# Residue-level determinants of a nanobody interface with PTS sugar transporter subunit IIA

The target is PTS sugar transporter subunit IIA from *Oceanivirga salmonicida*, possibly one domain of the full protein.

Target sequence: MLKDLLTEDRINVIDACDKWEDAIKIATLPLVNSGKVSNDYINEIVQNIYKYGTYIILADGFALPHGSPGKNVNETSLSLLHIKKSVKLINENVNTFLVLATKDSTSHIDILKELSEILLKKESFNILVSGEKKEILELLNNNNKKEEN

Starting nanobody, numbered sequentially along the chain: QVQLVESGGGLVQAGGSLRLSCAASGRTINRYAIGWFRQAPGKEREFVAAIIWGLGVTYYADSVKGRFTISRDNAKNTVYLQMNSLKPEDTAVYYCAATRIVNGRMTAGNADYWGQGTQVTVSS

Structure prediction before any mutation:
Amino acid sequence: MLKDLLTEDRINVIDACDKWEDAIKIATLPLVNSGKVSNDYINEIVQNIYKYGTYIILADGFALPHGSPGKNVNETSLSLLHIKKSVKLINENVNTFLVLATKDSTSHIDILKELSEILLKKESFNILVSGEKKEILELLNNNNKKEEN
Amino acid sequence: QVQLVESGGGLVQAGGSLRLSCAASGRTINRYAIGWFRQAPGKEREFVAAIIWGLGVTYYADSVKGRFTISRDNAKNTVYLQMNSLKPEDTAVYYCAATRIVNGRMTAGNADYWGQGTQVTVSS
């Protein structure tokens, strides 16, 4: 599931970014340009951060920017941005932004379950935030290789 | 940095239900999984259920799947454990615990914060 949403064109690396608002915009633009979300989705995420603070930061250096399921979202989609020089988000340094857009609550839950398996494994998390596109793609292809015992 | 206060324990008949609450406070709770362990007399503390606060993702011990449900209330910063179809072997002190998600799945060894415990007794 993640491998189908987070394709090569959805994984991007840049050297630096001045402000976290710009980082959110850069991370979300692939979804706007492909019609997966409306441009209002960027503003929704930014306004939520102004209002609620750093609710999107789930681990050191890693943020999951997202808005409400279905509100400004046409299709369930993901976009990952790695920034080599971390950006300050309020009081936290972030180098990896994974933008999550979900059309409904069911797809939202399924994506979050798969993402949790990556975040709960230190090795997998380190690959996800590495900025190494080839290794990230390999991680996502291997994530579905579970043995049932 | 994270404080956990349990409530809701008590005595209940087998087959009955009980809901535990764990009120959480502190900065950066979105980086934590919050969950429950239990300890029966003479036994080691065992994992029951957890929820990853920032994601809402839940996971359970096999012994409680289908009977217990963990949930959160974002407005109250509270985690609930709904315990249905209770059995005498569910009798234990239940502890709320929190661990950073980067530390992996919650274990007794990696939990950073603990509540005081609340007694659940299931009579036959």

All structures and outcomes here are computed, not measured: the effect of each sequence change is inferred from how a structure prediction model scores the interface.

## CDR1 and the tip of CDR3

The first design combines the mutations Thr28Ala in CDR1 and Ile101Arg in CDR3. Per the model, the pair appears to compromise binding by a wide margin, so the starting nanobody remains the current lead. In that lead, Thr28 only grazes the target's Glu92, while Ile101 packs against Leu58 and Leu119. The model finds no reliable placement for either new residue. A likely reason is that arginine brings a charge to a spot where isoleucine meets two leucines, although the alanine mutation is not tested separately.

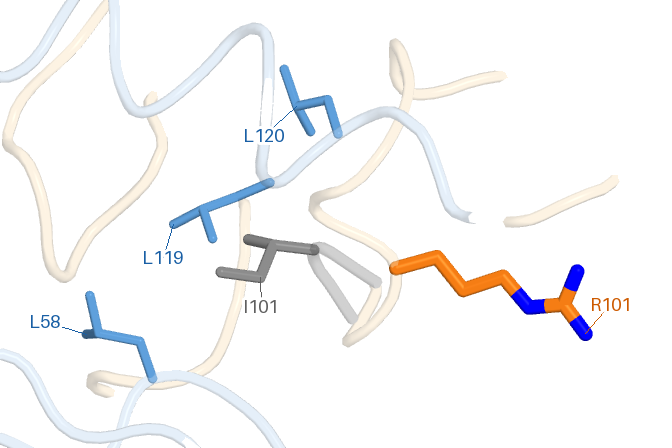
Ile101Arg laid onto the earlier design's pose, with the old side chain in gray, the new one in orange and the target residues Leu58, Leu119 and Leu120 in blue. The close-ups each come from a single predicted structure, whose polar contacts are dashed; the description keeps to bonds found in a majority of the models.

The next design joins Asn30Ser in CDR1 to Arg105Tyr in CDR3. Mutant: Asn30Ser with Arg105Tyr; predicted classification: strongly affinity-enhancing. It becomes the current lead. Asn30 packs on the target's Tyr55 and its side chain hydrogen-bonds to that residue's backbone; the Ser30 side chain instead hydrogen-bonds to the backbone of Ile57. At position 105, arginine makes only slight contact with the target's Leu120, whereas tyrosine packs against it. An aromatic ring probably suits this leucine better than a charged chain, but the two mutations arrive together and their shares cannot be separated.

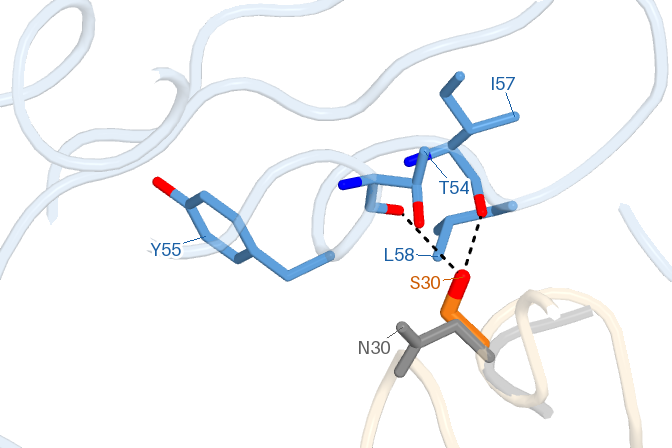
Asn30Ser beside the target residues Thr54, Tyr55, Ile57 and Leu58.

The design that follows carries Ile101Leu and Tyr105Ile, both in CDR3. Modelled scoring against the target places it below the current lead, which stays in place. Ile101 packs on the target's Leu58 and Leu119, but Leu101 makes only loose contact with these and with Leu120. Ile105 likewise touches Leu120 more lightly than Tyr105 does. Elsewhere, Ser30 gains packing on Tyr55, and the binder's Tyr59 gains a hydrogen bond to Ser116. The weaker CDR3 packing may outweigh these gains; the loss of the aromatic ring at 105 is one plausible contributor.

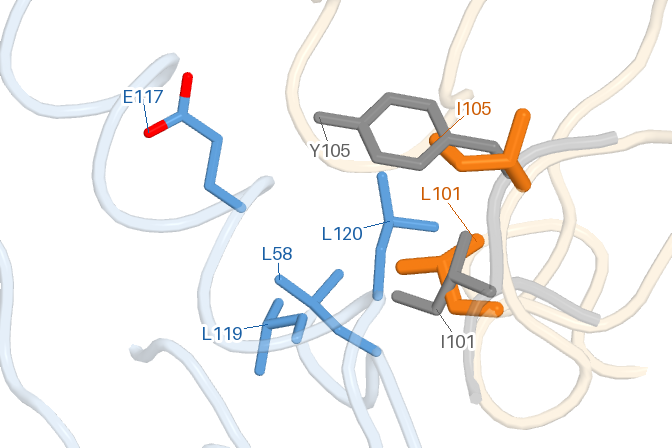
Ile101Leu and Tyr105Ile beside the target residues Leu58, Glu117, Leu119 and Leu120.

## Arg31 and the neighbouring loops

Two adjacent CDR1 residues change in the next design, through Ser30Met and Arg31Phe. The predicted effect on binding, judged against the current lead, is a large reduction, and the lead is kept. Ser30 supplies the side-chain hydrogen bond to the backbone of Ile57. Arg31 packs on the target's Ile57 and Leu58 and forms salt bridges with Asp60 and Glu92. Neither replacement is placed with confidence. Phenylalanine has no charge with which to answer the two acids, which probably matters here, though the methionine may also contribute.

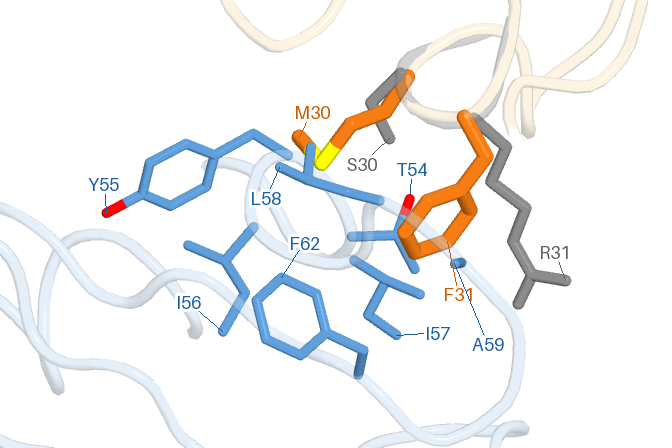
Ser30Met and Arg31Phe laid onto the earlier design's pose, beside the target residues Thr54, Tyr55, Ile56, Ile57, Leu58, Ala59 and Phe62.

Arg31Tyr is next combined with Gly104Thr in CDR3. Per the model, this pair appears to compromise binding severely, and the current lead is unchanged. Arg31 holds the same packing and paired salt bridges as before, while Gly104 merely brushes the target's Leu120. The predicted position of both new residues is uncertain, so no replacement contacts can be read from it. Tyrosine is polar but uncharged at neutral pH, so the loss of the salt bridges is again a reasonable inference, with the effect of Thr104 unresolved.

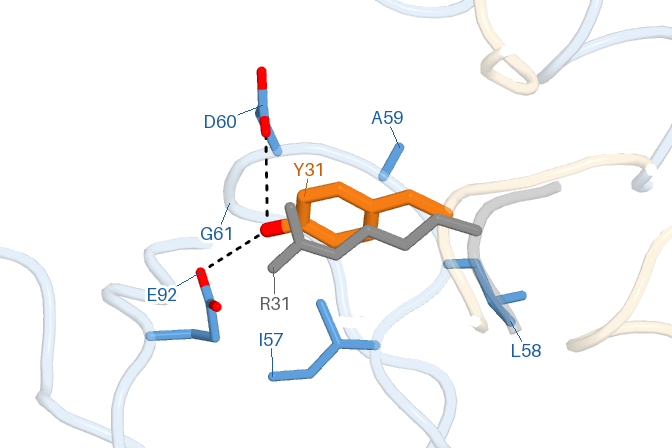
Arg31Tyr beside the target residues Ile57, Leu58, Ala59, Asp60, Gly61 and Glu92.

The following design contains Arg31Leu and Ile101Leu. Mutant: Arg31Leu with Ile101Leu; predicted classification: strongly affinity-reducing. The lead does not change. Leu31 still packs on the target's Ile57 and adds Ala59, but it loses Leu58 and both salt bridges. Leu101 keeps Leu119 and exchanges Leu58 for Leu120. Nonpolar contact therefore persists at both positions, which suggests that it does not replace the positive charge at 31.

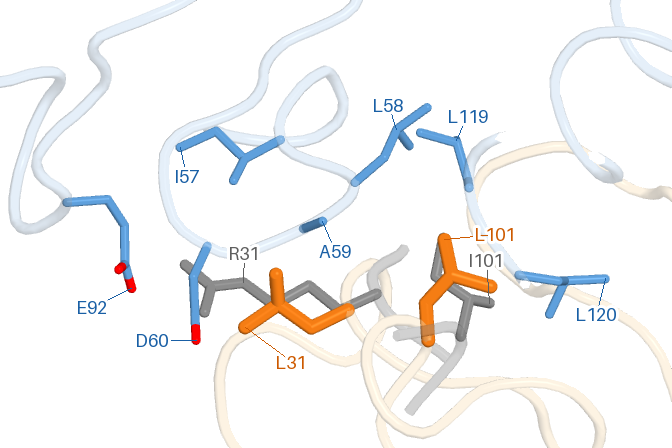
Arg31Leu and Ile101Leu beside the target residues Ile57, Leu58, Ala59, Asp60, Glu92, Leu119 and Leu120.

In the next design, Ser30Phe in CDR1 accompanies Gly104Trp in CDR3. Scoring in the model places it far below the current lead, which is retained. Ser30 contributes its hydrogen bond to the backbone of Ile57, and Gly104 has only glancing contact with Leu120. With either aromatic residue, the model fails to settle on a dependable arrangement. Both mutations put a bulky ring where a very small residue stood, so crowding is a possible explanation.

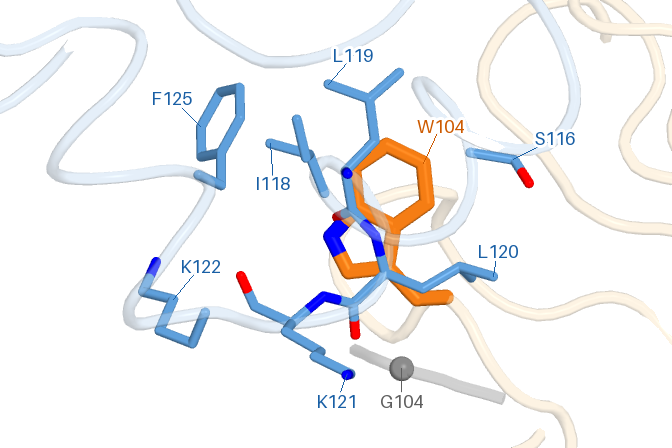
Gly104Trp laid onto the earlier design's pose, beside the target residues Ser116, Ile118, Leu119, Leu120, Lys121, Lys122 and Phe125.

Neighbouring CDR3 positions change next, through Ile101Leu and Val102Trp. Relative to the current lead, the predicted effect on binding is a large reduction, and the lead carries on. Leu101 retains packing on the target's Leu119 but loses Leu58. In the current lead Val102 packs on Ala59; Trp102 turns up against Lys122 instead. The larger side chain thus gives up a small nonpolar neighbour for a charged one, which may be unfavourable, though Leu101 could share the responsibility.

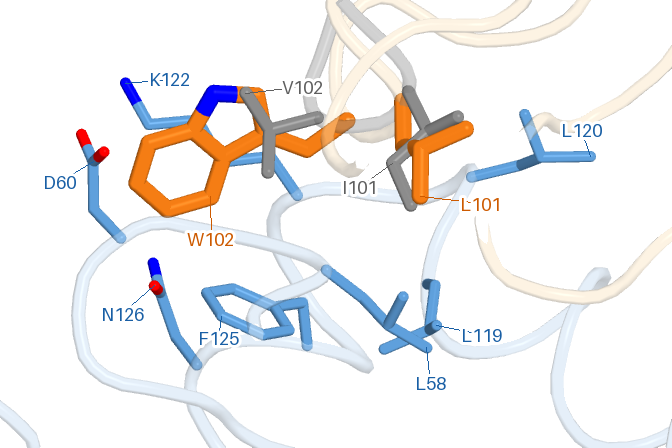
Ile101Leu and Val102Trp beside the target residues Leu58, Asp60, Leu119, Leu120, Lys122, Phe125 and Asn126.

## Ile52 in CDR2 and the loops around it

Arg27His in CDR1 and Ile52Val in CDR2 form the next design. Per the model, the combination appears to compromise binding, and the current lead stands. Position 27 has no stable contact with the target before or after the mutation. Ile52 packs on the target's Leu120, whereas Val52 loses that packing and only skims Ser116. Valine is one carbon shorter, so reduced reach is a plausible cause.

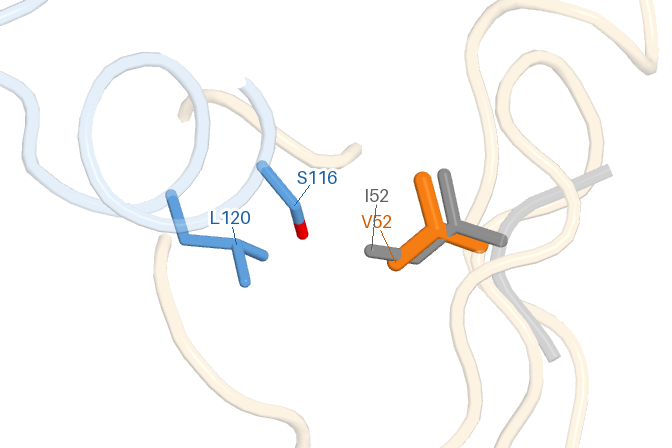
Ile52Val, from the design with Arg27His, beside the target residues Ser116 and Leu120.

Attention returns to CDR1 and CDR3 with Arg31Gly and Ile101Lys. Mutant: Arg31Gly with Ile101Lys; predicted classification: strongly affinity-reducing. The same lead is kept. The salt bridges of Arg31 to Asp60 and Glu92, and the packing of Ile101 on Leu58 and Leu119, have no confidently modelled counterparts. Glycine removes the positive side chain altogether, while lysine puts a charge among leucines; either change, or both, could account for the prediction.

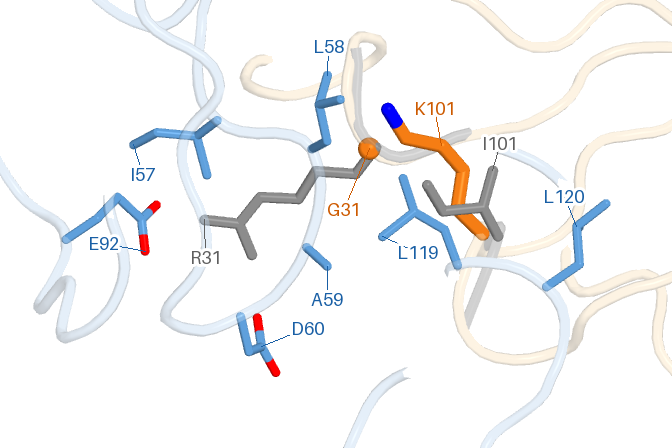
Arg31Gly and Ile101Lys laid onto the earlier design's pose, beside the target residues Ile57, Leu58, Ala59, Asp60, Glu92, Leu119 and Leu120.

Arg27Thr and Gly104Pro come together in the next design. The model's scoring puts it far below the current lead, which remains the basis for further changes. Arg27 makes no lasting contact and Gly104 scarcely meets Leu120, so few direct interactions are at stake. Neither new residue is confidently positioned. Proline is much more rigid than glycine, and a disturbed CDR3 loop is a possible reason, but the contacts themselves do not explain the size of the drop.

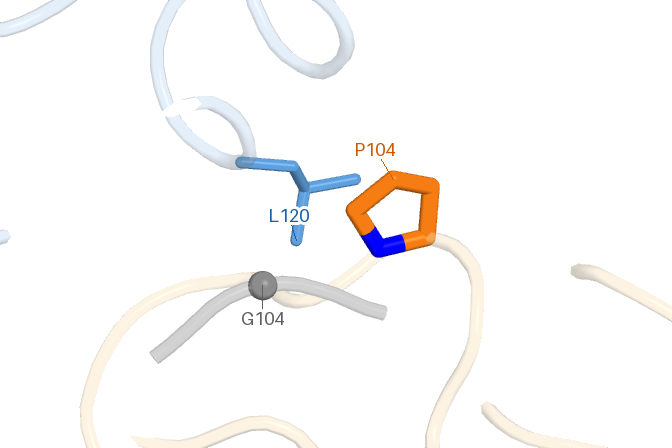
Gly104Pro laid onto the earlier design's pose, beside the target residue Leu120.

Thr28Gly in CDR1 is then paired with Ile52Val in CDR2. The predicted effect, judged against the current lead, is a large reduction in binding, and the lead holds. Thr28 touches the target's Thr54 only lightly, and Gly28 has no steady contact at all. Val52 again trades packing on Leu120 for a faint touch on Ser116. The shorter valine is a likely contributor, while the part played by Gly28 stays open.

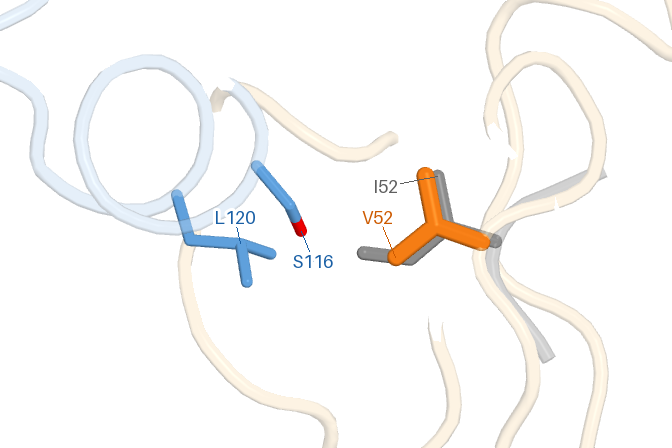
Ile52Val, from the design with Thr28Gly, beside the target residues Ser116 and Leu120.

## CDR1 and CDR3 across the acidic patch and the helix

The next design includes Arg31Ile and Ile101Met. Per the model, it appears to compromise binding by a large margin, leaving the current lead as it was. Ile31 preserves the packing on the target's Ile57 and Leu58 and adds Ala59, yet has no salt bridge to Asp60 or Glu92. Met101 keeps Leu58 and Leu119 and gains Leu120. Thr28 also gains a hydrogen bond to Glu92. Since nonpolar contact is fully maintained, the missing charge at 31 is the most evident loss.

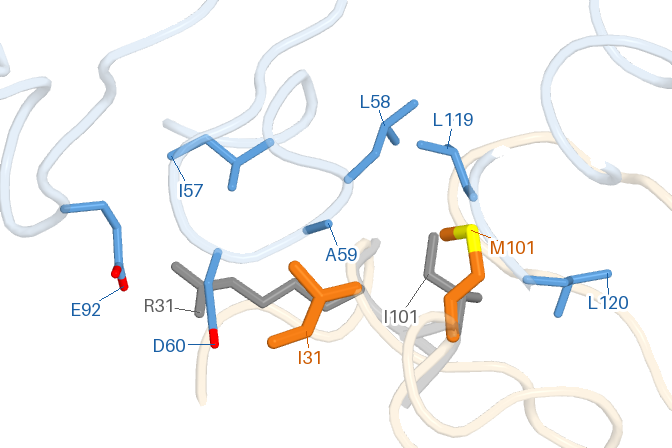
Arg31Ile and Ile101Met beside the target residues Ile57, Leu58, Ala59, Asp60, Glu92, Leu119 and Leu120.

Ile52Leu in CDR2 and Gly104Asn in CDR3 make up the following design. Mutant: Ile52Leu with Gly104Asn; predicted classification: strongly affinity-reducing. The current lead persists. Leu52 holds Leu120 and adds Ser116, and the backbone of Asn104 hydrogen-bonds with that of Leu120. Thr28 gains a hydrogen bond to Glu92, Ser30 packs on Tyr55, and Leu55 packs on Leu112. Against this, Arg31 loses its packing on Ile57, and Ile101 loses Leu58. The contacts do not clearly explain so large a drop.

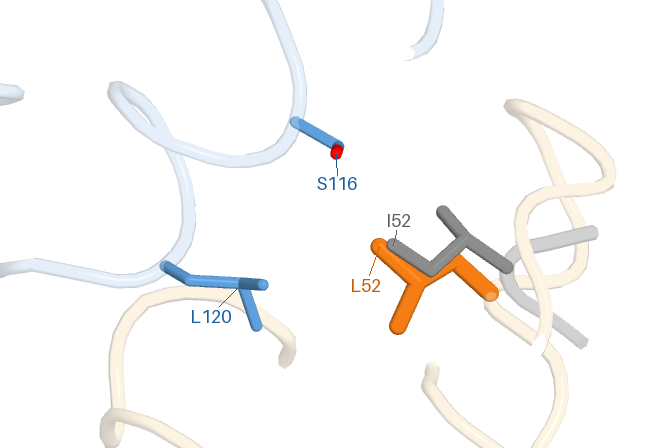
Ile52Leu beside the target residues Ser116 and Leu120.

Asparagine enters twice in the next design, as Arg31Asn and Ile101Asn. Modelled scoring places it far below the current lead, which is again retained. The model gives no trustworthy pose for either asparagine, in place of the salt bridges of Arg31 and the leucine packing of Ile101. Asparagine is polar but uncharged, so it can neither pair ionically with the acids nor offer a nonpolar surface to the leucines, a plausible double loss.

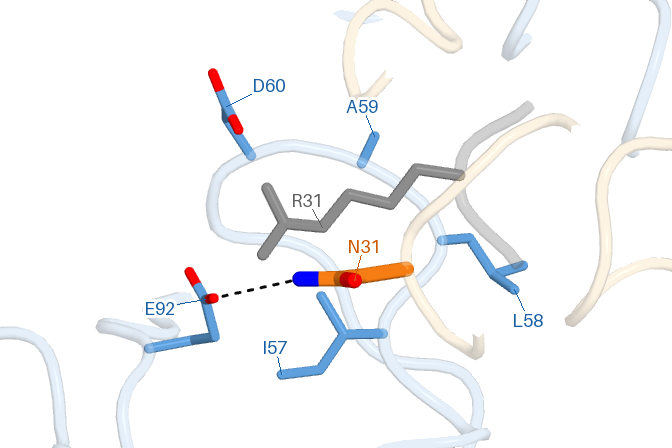
Arg31Asn beside the target residues Ile57, Leu58, Ala59, Asp60 and Glu92.

Ile101Val and Val102Thr alter adjacent CDR3 residues in the next design. The predicted effect on binding, judged against the current lead, is an improvement, and this design takes over as lead. Val101 keeps Leu119 and exchanges Leu58 for Leu120, while position 102 shifts from Ala59 to Phe125. Thr28 now packs on Ile57 and hydrogen-bonds to Glu92, and Ser30 packs on Tyr55; Arg31 loses Ile57 but keeps its salt bridges. The added CDR1 contacts may help, but similar ones accompany the poorly ranked Ile52Leu and Gly104Asn pair, so they are not a sufficient explanation.

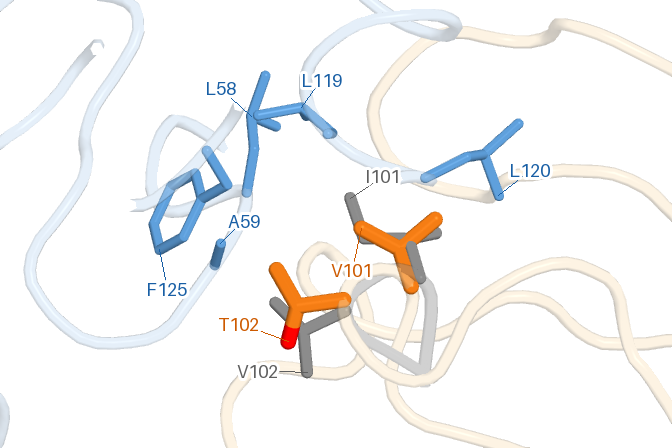
Ile101Val and Val102Thr beside the target residues Leu58, Ala59, Leu119, Leu120 and Phe125.

## The complete interface

The best design overall is this last one, which carries Asn30Ser, Ile101Val, Val102Thr and Arg105Tyr. It is predicted to bind far better than the starting nanobody, and its modelled interface is confident.

Final nanobody: QVQLVESGGGLVQAGGSLRLSCAASGRTISRYAIGWFRQAPGKEREFVAAIIWGLGVTYYADSVKGRFTISRDNAKNTVYLQMNSLKPEDTAVYYCAATRVTNGYMTAGNADYWGQGTQVTVSS

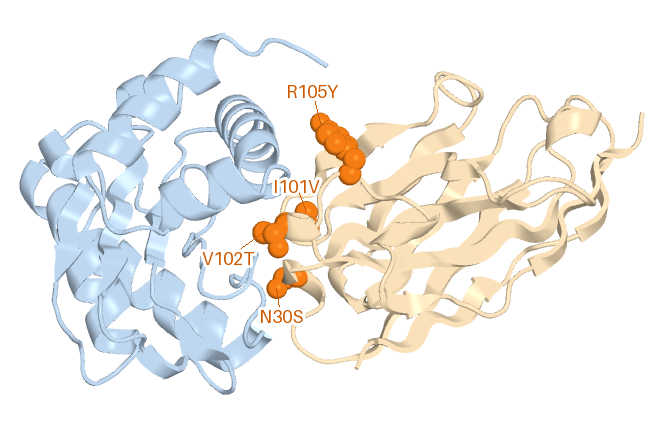
The whole final complex, with the target in pale blue, the binder in pale orange and the side chains that differ from the start as orange spheres.

## What this target wants from a binder

The predictions favor a positive charge facing the target's acidic patch. Arg31 bridges Asp60 and Glu92, and every replacement examined (Phe, Tyr, Leu, Gly, Ile and Asn) ranks far lower, although always alongside a second mutation. Leucine and isoleucine are the most instructive, because they keep nonpolar contact and still fare badly. Arg100 also bridges Asp60 and is best preserved, though it is never varied.

Facing the target helix that contains Leu112, Ser116, Leu119 and Leu120, the predictions favor nonpolar side chains of fitted size. Ile52 outranks valine in two pairings and leucine in one. At 101, valine is part of the best design, whereas leucine, methionine, asparagine and the charged residues all appear in lower-ranked pairs. Tyr105 packs on Leu120, and both arginine and isoleucine there belong to weaker designs. Leu55 and Val57 cover the Leu112 and Ser116 end of the helix and remain unchanged throughout.

Small residues seem to suit the remaining contact points. Ser30 reaches the backbone of the target's loop, while methionine and phenylalanine occur only in much weaker designs. Thr28 hydrogen-bonds to Thr54 and Glu92 in the final model, and its alanine and glycine variants rank far lower with their partners. Threonine at 102 is compatible with Phe125; tryptophan is part of a much weaker pair. Gly104 is best left alone, since threonine, tryptophan, proline and asparagine all coincide with large predicted losses. Position 27 lacks steady contact, and its mutations support no firm rule.

What to avoid, on these predictions, is removing the charge at 31, placing charge at 101, or adding bulk at 30 and 104. Because every design changes two residues at once, each of these preferences remains an inference about a position, not an isolated effect.